User: The target is a HipA N-terminal domain-containing protein from Actinomycetes.

Target sequence: MTDLEALRRVRGADVYKAGCLAASITRAKGGGTEFAYLPGYSGDPVASTLPVDAAPVISASGSVPAFFAGLLPEGHRLTVLRRAVKTSVNDELSLLLAVGADAPGDVQVYPSADSS

Starting minibinder: SEESRERLRRMVYYLRPLLENYFNSGGKVSPEEIIEYAARRASRLKDPEKRRELLEVFRDAVLGRIKSLDEFERIALKIADQ

Predicted starting complex, target first:
């Protein structure tokens, strides 16, 4: 049985672009997240709003960058997902980890390789 | 245990593309930087001897002592499967 509640304890995510390891999202001090391209990544940007040479992106209040928030389901499906993950606060990283491996398009998100 | 081996294999499959990023960087990332990054990512592995061995193979690959990404993966998977 997949334990979706455990996703709240996952500290980070590995982001793939077109099958290539591109970036990480990690929980940041103060309750947000940090998106950063990995050292040496030279492929396409994950999204046009996330250029490869940009500084890391800090998102506050349990958020992820808008591109990744856009991968989450909407409306009723989001409500069901929040219940399955059992989050009582905004925790977009946990929600992203629940759906990110199956996201449409060429960006997939997995629990960090050093998690489990 | 089989769980421990699975975790090591996942780390090998992560380290291979990380090494590829380093080689494709064209000097943007120093050997020391990528070796330290790999060590941080591997720090949660619970078998310290295998963790040390895996990181030594990664270091050897970064320093040009291993001929290819395929050779790195093959050597690293042998450590994981011991």
């Amino acid at each position: 049985m997949t334990d979706l509640e455990a996703l709240r304890r996952v500290r980070g995510a590995d982001v793939y672009k077109a099958g290539c390891l591109a970036a990480s999202i990690t929980r940041a001090k103060g309750g947000g997240t940090e998106f950063a391209y990995l050292p040496g990544y030279s492929g396409d940007p994950v999204a046009s709003t996330l250029p490869v040479d940009a500084a890391p992106v800090i998102s506050a209040s349990g958020s992820v960058p808008a591109f990744f928030a856009g991968l989450l389901p909407e409306g009723h499906r989001l409500t069901v997902l929040r219940r399955a993950v059992k989050t009582s606060v905004n925790d977009e990283l946990s929600l992203l980890l629940a759906v990110g491996a199956d996201a449409p398009g060429d960006v997939q998100v997995y629990p960090s390789a050093d998690s489990s | 245990s089989e769980e421990s081996r699975e975790r090591l294999r996942r780390m090998v499959y992560y380290l291979r593309p990380l090494l590829e990023n380093y080689f494709n960087s064209g000097g943007k990332v120093s050997p020391e930087e990528i070796i330290e990054y790999a060590a941080r990512r591997a720090s949660r592995l619970k078998d310290p001897e295998k963790r040390r061995e895996l990181l030594e193979v990664f270091r050897d690959a970064v320093l040009g002592r291993i001929k290819s990404l395929d050779e790195f993966e093959r050597i690293a998977l042998k450590i994981a499967d011991q």

All structures and binding effects here are computed predictions, not measurements.

I claim that mutating binder Leu18 to Asn improves on the starting design. Agree or disagree?

Reply: Disagree; it is predicted to bind far worse. Leu18, in helix 1, only grazes target Leu21 and Leu38, yet the variant has no reliable bound pose. A polar amide probably suits these hydrophobic neighbors poorly.

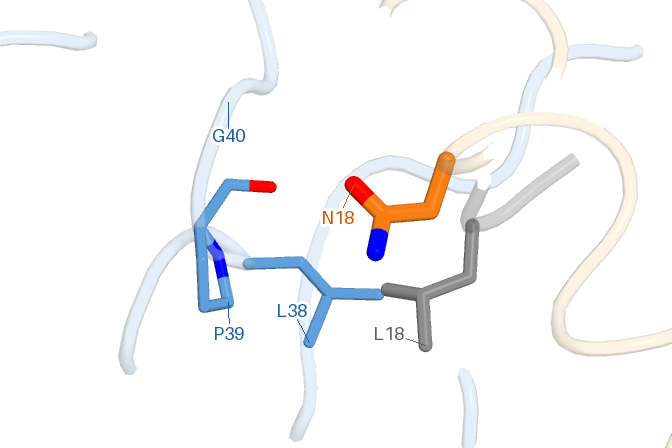
Leu18 to Asn, overlaid on the earlier pose, with the old side chain gray, the new one orange and target Leu38, Pro39 and Gly40 blue. Throughout, dashed lines are the polar contacts of just the one model drawn; a bond that most other predictions lack is treated as absent in the text.

User: Does binding survive binder Arg7 to Gln intact?

Reply: Yes, predicted binding is about the same. In helix 1, Arg7 rests against target Ser116, whereas Gln brushes Ala113, Asp114 and Ser115. Binder Arg10 gains a hydrogen bond to the target's Ser115 backbone, perhaps offsetting binder Arg41's lost salt bridge to target Asp114. The starting design stays.

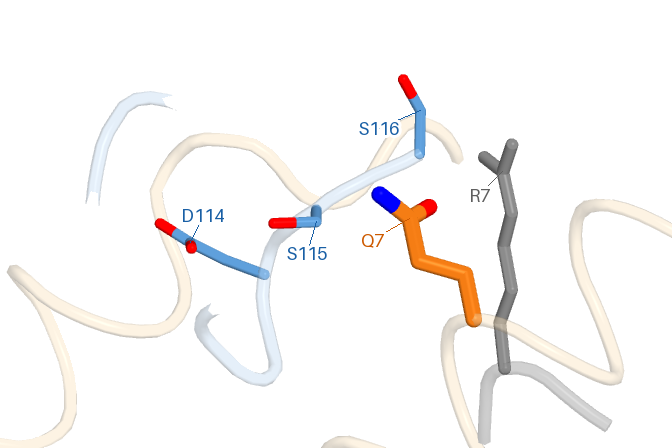
Arg7 to Gln beside target Asp114, Ser115 and Ser116.

User: Does binder Glu33 to Arg compromise binding relative to the running best?

Reply: No, it is predicted to match it, and is not kept. Glu33 in helix 2 has no steady contact, and Arg just reaches target Pro39. Binder Arg10 gains contacts with target Pro111 and Ala113, and binder Tyr14 with target Leu38, but the salt bridge to target Asp114 is lost.

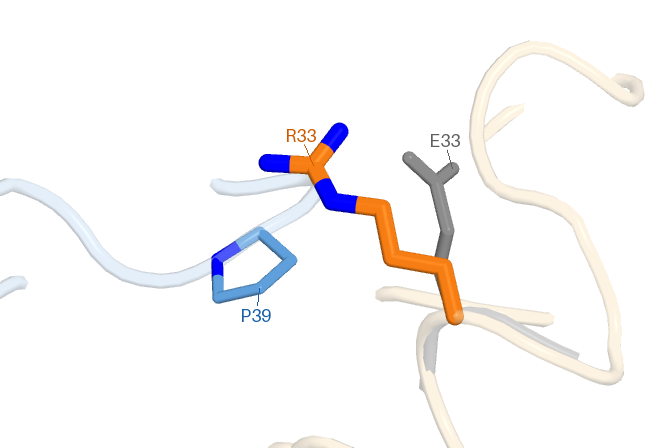
Glu33 to Arg beside target Pro39.

User: Does Tyr14 to Phe make the binder stick better?

Reply: Yes, predicted binding improves greatly, making this the running best. The helix 1 ring still lies against target Asp14, Leu21 and Ala113, and adds Leu38. Removing the hydroxyl may let it settle better against the leucines. Elsewhere, binder Arg10 gains a hydrogen bond to the target's Ser115 backbone, while binder Val29 loses its packing against target Pro39.

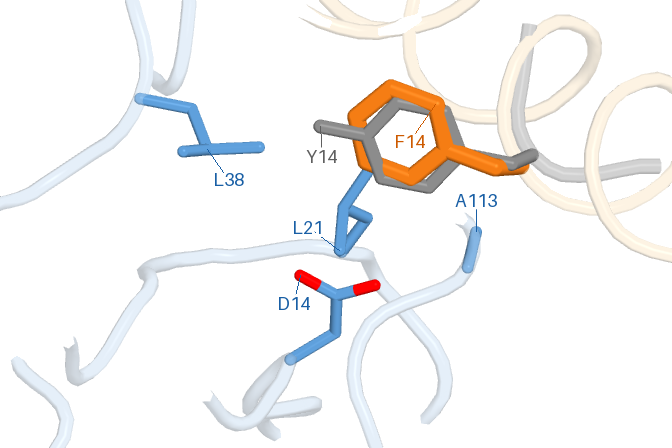
Tyr14 to Phe among target Asp14, Leu21, Leu38 and Ala113.

User: My claim is that binder Arg7 to Thr beats the running best. Do you agree?

Reply: No, it is predicted to bind worse. Arg7's light touch on target Ser116 disappears, and binder Asn21 stops packing against target Tyr41. Threonine may be too short to reach the loop that Arg and Gln both touch.

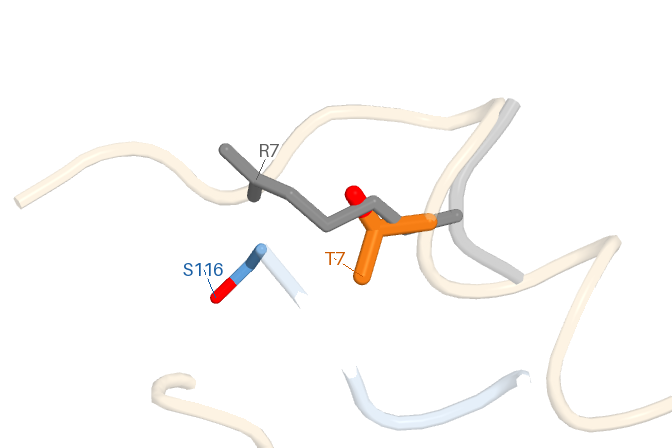
Arg7 to Thr near target Ser116.

User: Does binding hold up with binder Arg41 to Gln?

Reply: No, predicted binding weakens sharply. From helix 2, Arg41 forms salt bridges with target Asp14 and Asp114. Neutral glutamine cannot replace that charge pairing, which likely explains why no dependable pose emerges.

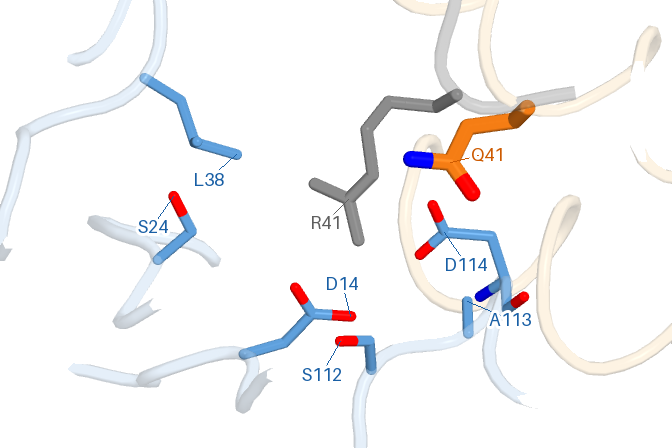
Arg41 to Gln, overlaid on the earlier pose, near target Asp14 and Asp114.

User: Does binder Asn21 to Gln compromise binding?

Reply: Yes, severely, according to the prediction. This helix 1 position keeps its hydrogen bond to the target's Leu21 backbone and its contact with target Tyr41, but no longer packs against Gly40. Binder Val29 regains target Pro39, yet the longer amide apparently fits poorly.

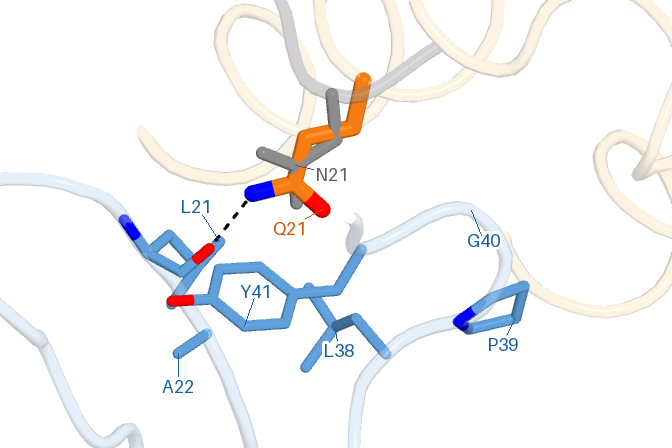
Asn21 to Gln beside target Leu21, Gly40 and Tyr41.

User: Does Arg41 to Ala give the binder a better grip?

Reply: No, modelled binding is far worse, with no convincing pose. A methyl group has neither the reach nor the charge to bridge target Asp14 and Asp114.

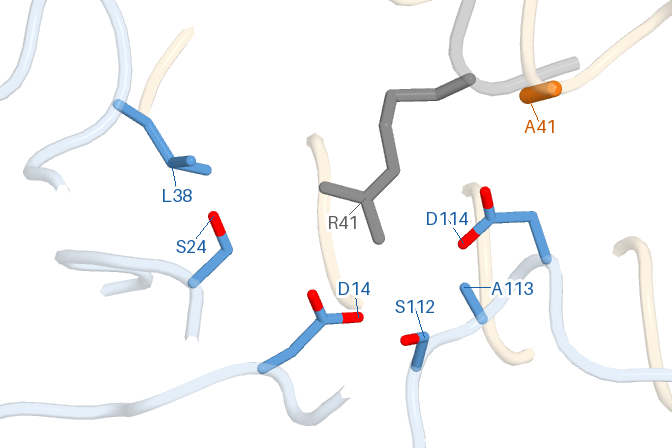
Arg41 to Ala, placed on the earlier pose, near target Asp14 and Asp114.

User: Suppose I say binder Leu18 to Trp outperforms the running best. Agree or disagree?

Reply: Disagree; it is expected to bind far worse. Leucine lightly touches target Leu21, Leu38 and Pro39, while the variant cannot be placed with confidence. With Asn also failing, the site seems to need both modest size and hydrophobicity.

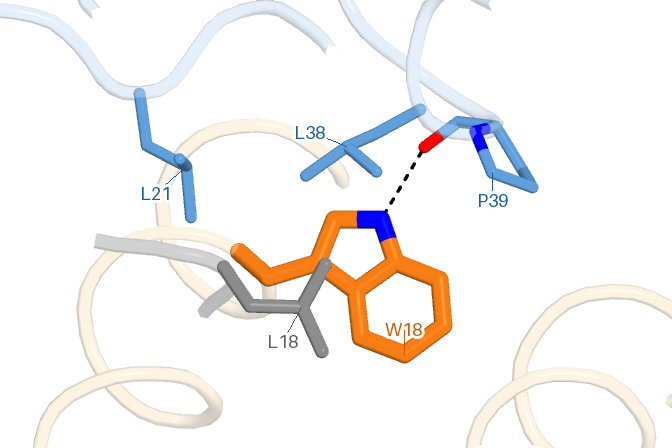
Leu18 to Trp near target Leu21, Leu38 and Pro39.

User: Does binding survive binder Ser25 to Leu?

Reply: No, it is predicted to weaken greatly. Ser25 in helix 1 sits against target Gly40, and the variant finds no trustworthy pose. Glycine allows a close approach, which may leave no room for leucine.

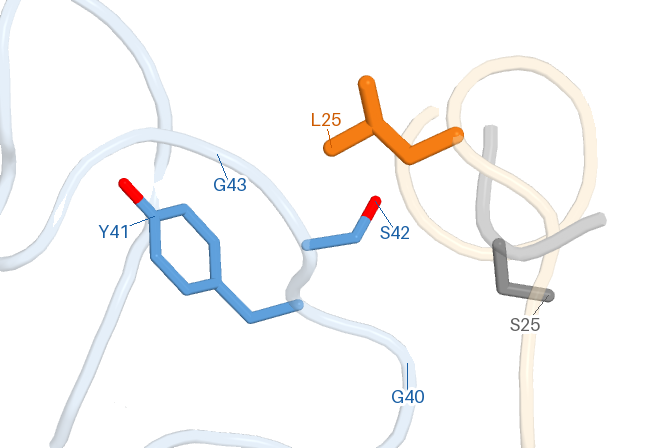
Ser25 to Leu near target Gly40, Tyr41 and Ser42.

User: Does binder Glu33 to Thr cost any binding?

Reply: No, the prediction roughly matches the running best, which stays. Both side chains only skim target Pro39, suggesting that charge and length matter little here.

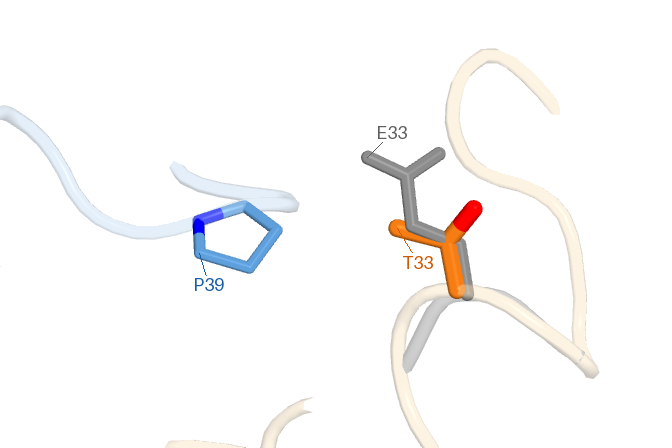
Glu33 to Thr beside target Pro39.

User: Does Arg10 to Gln help the binder stick?

Reply: No, it makes predicted binding worse. Arg10 in helix 1 donates a hydrogen bond to the target's Ser115 backbone, whereas Gln merely brushes target Ala113. The shorter side chain probably cannot span the gap.

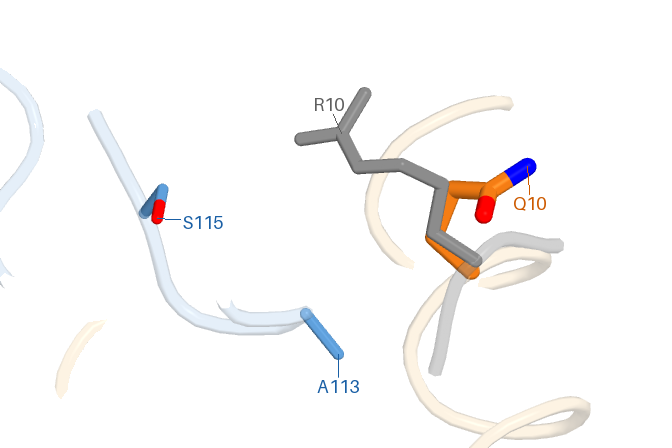
Arg10 to Gln near target Ala113 and Ser115.

User: I propose that Arg41 to Tyr makes a better binder. Do you agree?

Reply: No, computed binding is far worse, and the pose is uncertain. Tyrosine offers bulk and a hydroxyl, but these apparently cannot replace a positive charge between target Asp14 and Asp114.

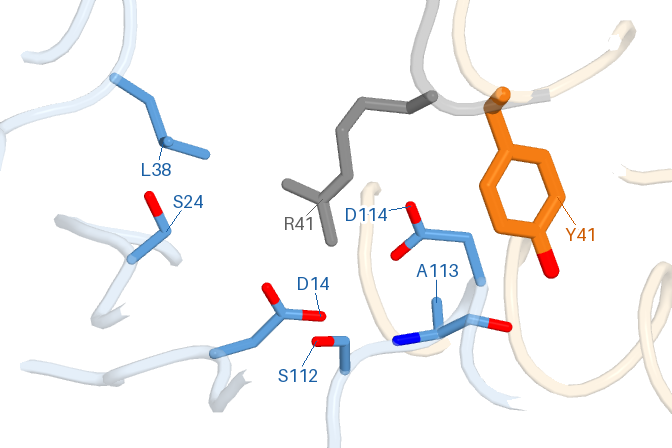
Arg41 to Tyr, overlaid on the earlier pose, near target Asp14 and Asp114.

User: Does binding stay intact with binder Pro17 to Asp?

Reply: Yes, and it is predicted to improve, so this becomes the running best. Asp keeps proline's contact with target Leu21 and adds both packing and a hydrogen bond with target Tyr16, whose hydroxyl suits a carboxylate. Binder Arg7 also gains a hydrogen bond to the target's Asp114 backbone. Removing proline may additionally steady helix 1.

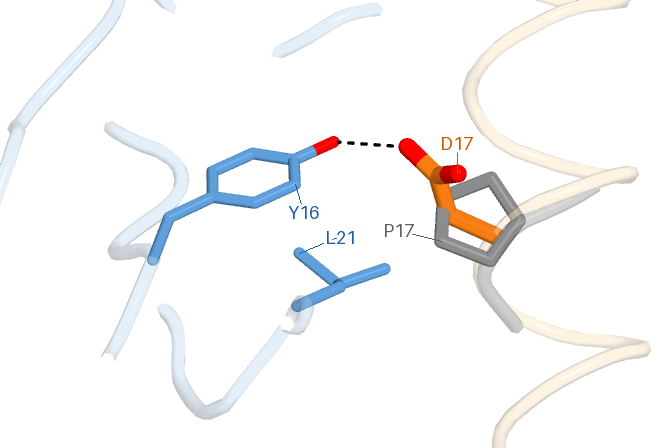
Pro17 to Asp beside target Tyr16 and Leu21.

User: Does binder Pro48 to Glu compromise binding?

Reply: No, predicted binding is about equal, and the mutation is not kept. Neither residue makes steady target contact from this helix 3 position.

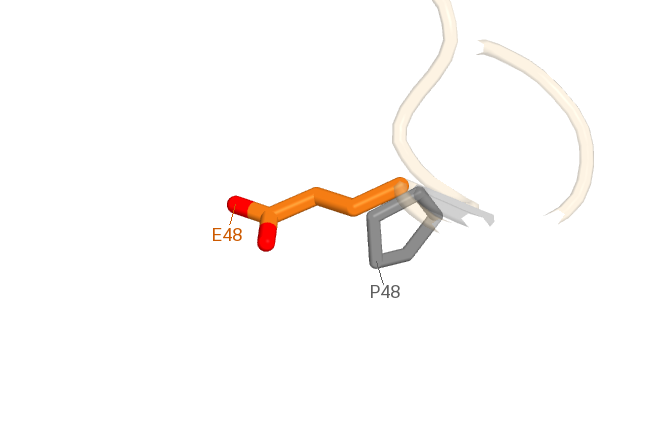
Pro48 to Glu, with no target residue close enough to show.

User: Does the binder hold on better with Arg41 to Ile?

Reply: No, predicted binding is far worse. Isoleucine loses both salt bridges and only grazes target Asp114, presumably leaving the acidic pair uncompensated. Binder Arg44 gains contact with that aspartate, but binder Met11 loses it, and binder Arg10 loses its bond to target Ser115.

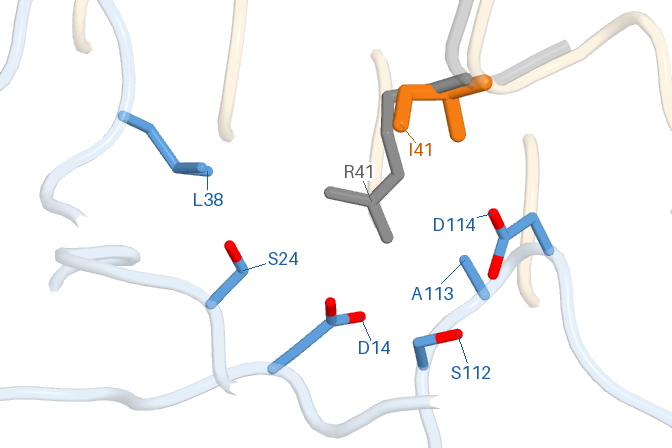
Arg41 to Ile near target Asp14 and Asp114.

User: I claim binder Asp17 to Glu beats the running best. Agree or disagree?

Reply: Disagree; it is predicted to bind far worse. Glu still lies against target Leu21 but loses the hydrogen bond and packing with target Tyr16. The charge is unchanged, so the extra methylene probably misplaces the carboxylate.

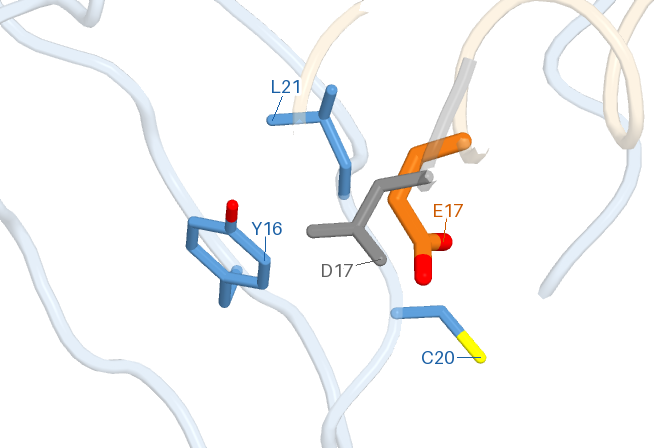
Asp17 to Glu near target Tyr16, Cys20 and Leu21.

User: Which design is best overall?

Reply: The one carrying Tyr14 to Phe and Pro17 to Asp. It has a confidently modelled interface and is predicted to bind far better than the start.

Final sequence: SEESRERLRRMVYFLRDLLENYFNSGGKVSPEEIIEYAARRASRLKDPEKRRELLEVFRDAVLGRIKSLDEFERIALKIADQ

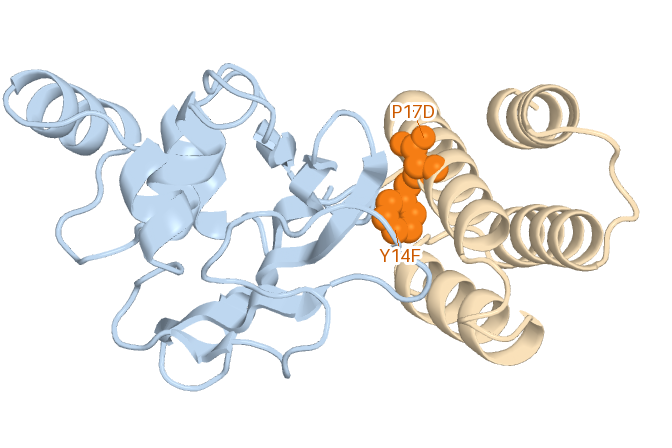
The final complex, with the target pale blue, the binder pale orange, and Tyr14 to Phe and Pro17 to Asp as orange spheres.

User: What does this target want from a binder?

Reply: The predictions favor hydrophobic side chains, binder Phe14 and Leu18, at target Leu21 and Leu38, surrounded by well-placed polar groups. Binder Arg41 pairs with target Asp14 and Asp114, and short, acidic binder Asp17 bonds to target Tyr16. Binder Asn21 and Arg10 bond to the target backbone at Leu21 and Ser115, respectively, while small binder Ser25 fits against target Gly40. Binder Ile34 and Tyr37 cover target Pro39, though no variant tests them.

On the binder, the predictions argue against replacing Arg41, lengthening Asp17 or Asn21, putting bulk at position 25, or making position 18 polar or very large. They also disfavor Gln at 10 and Thr at 7. Positions 33 and 48 appear tolerant, but the mutations tried there bring no predicted gain.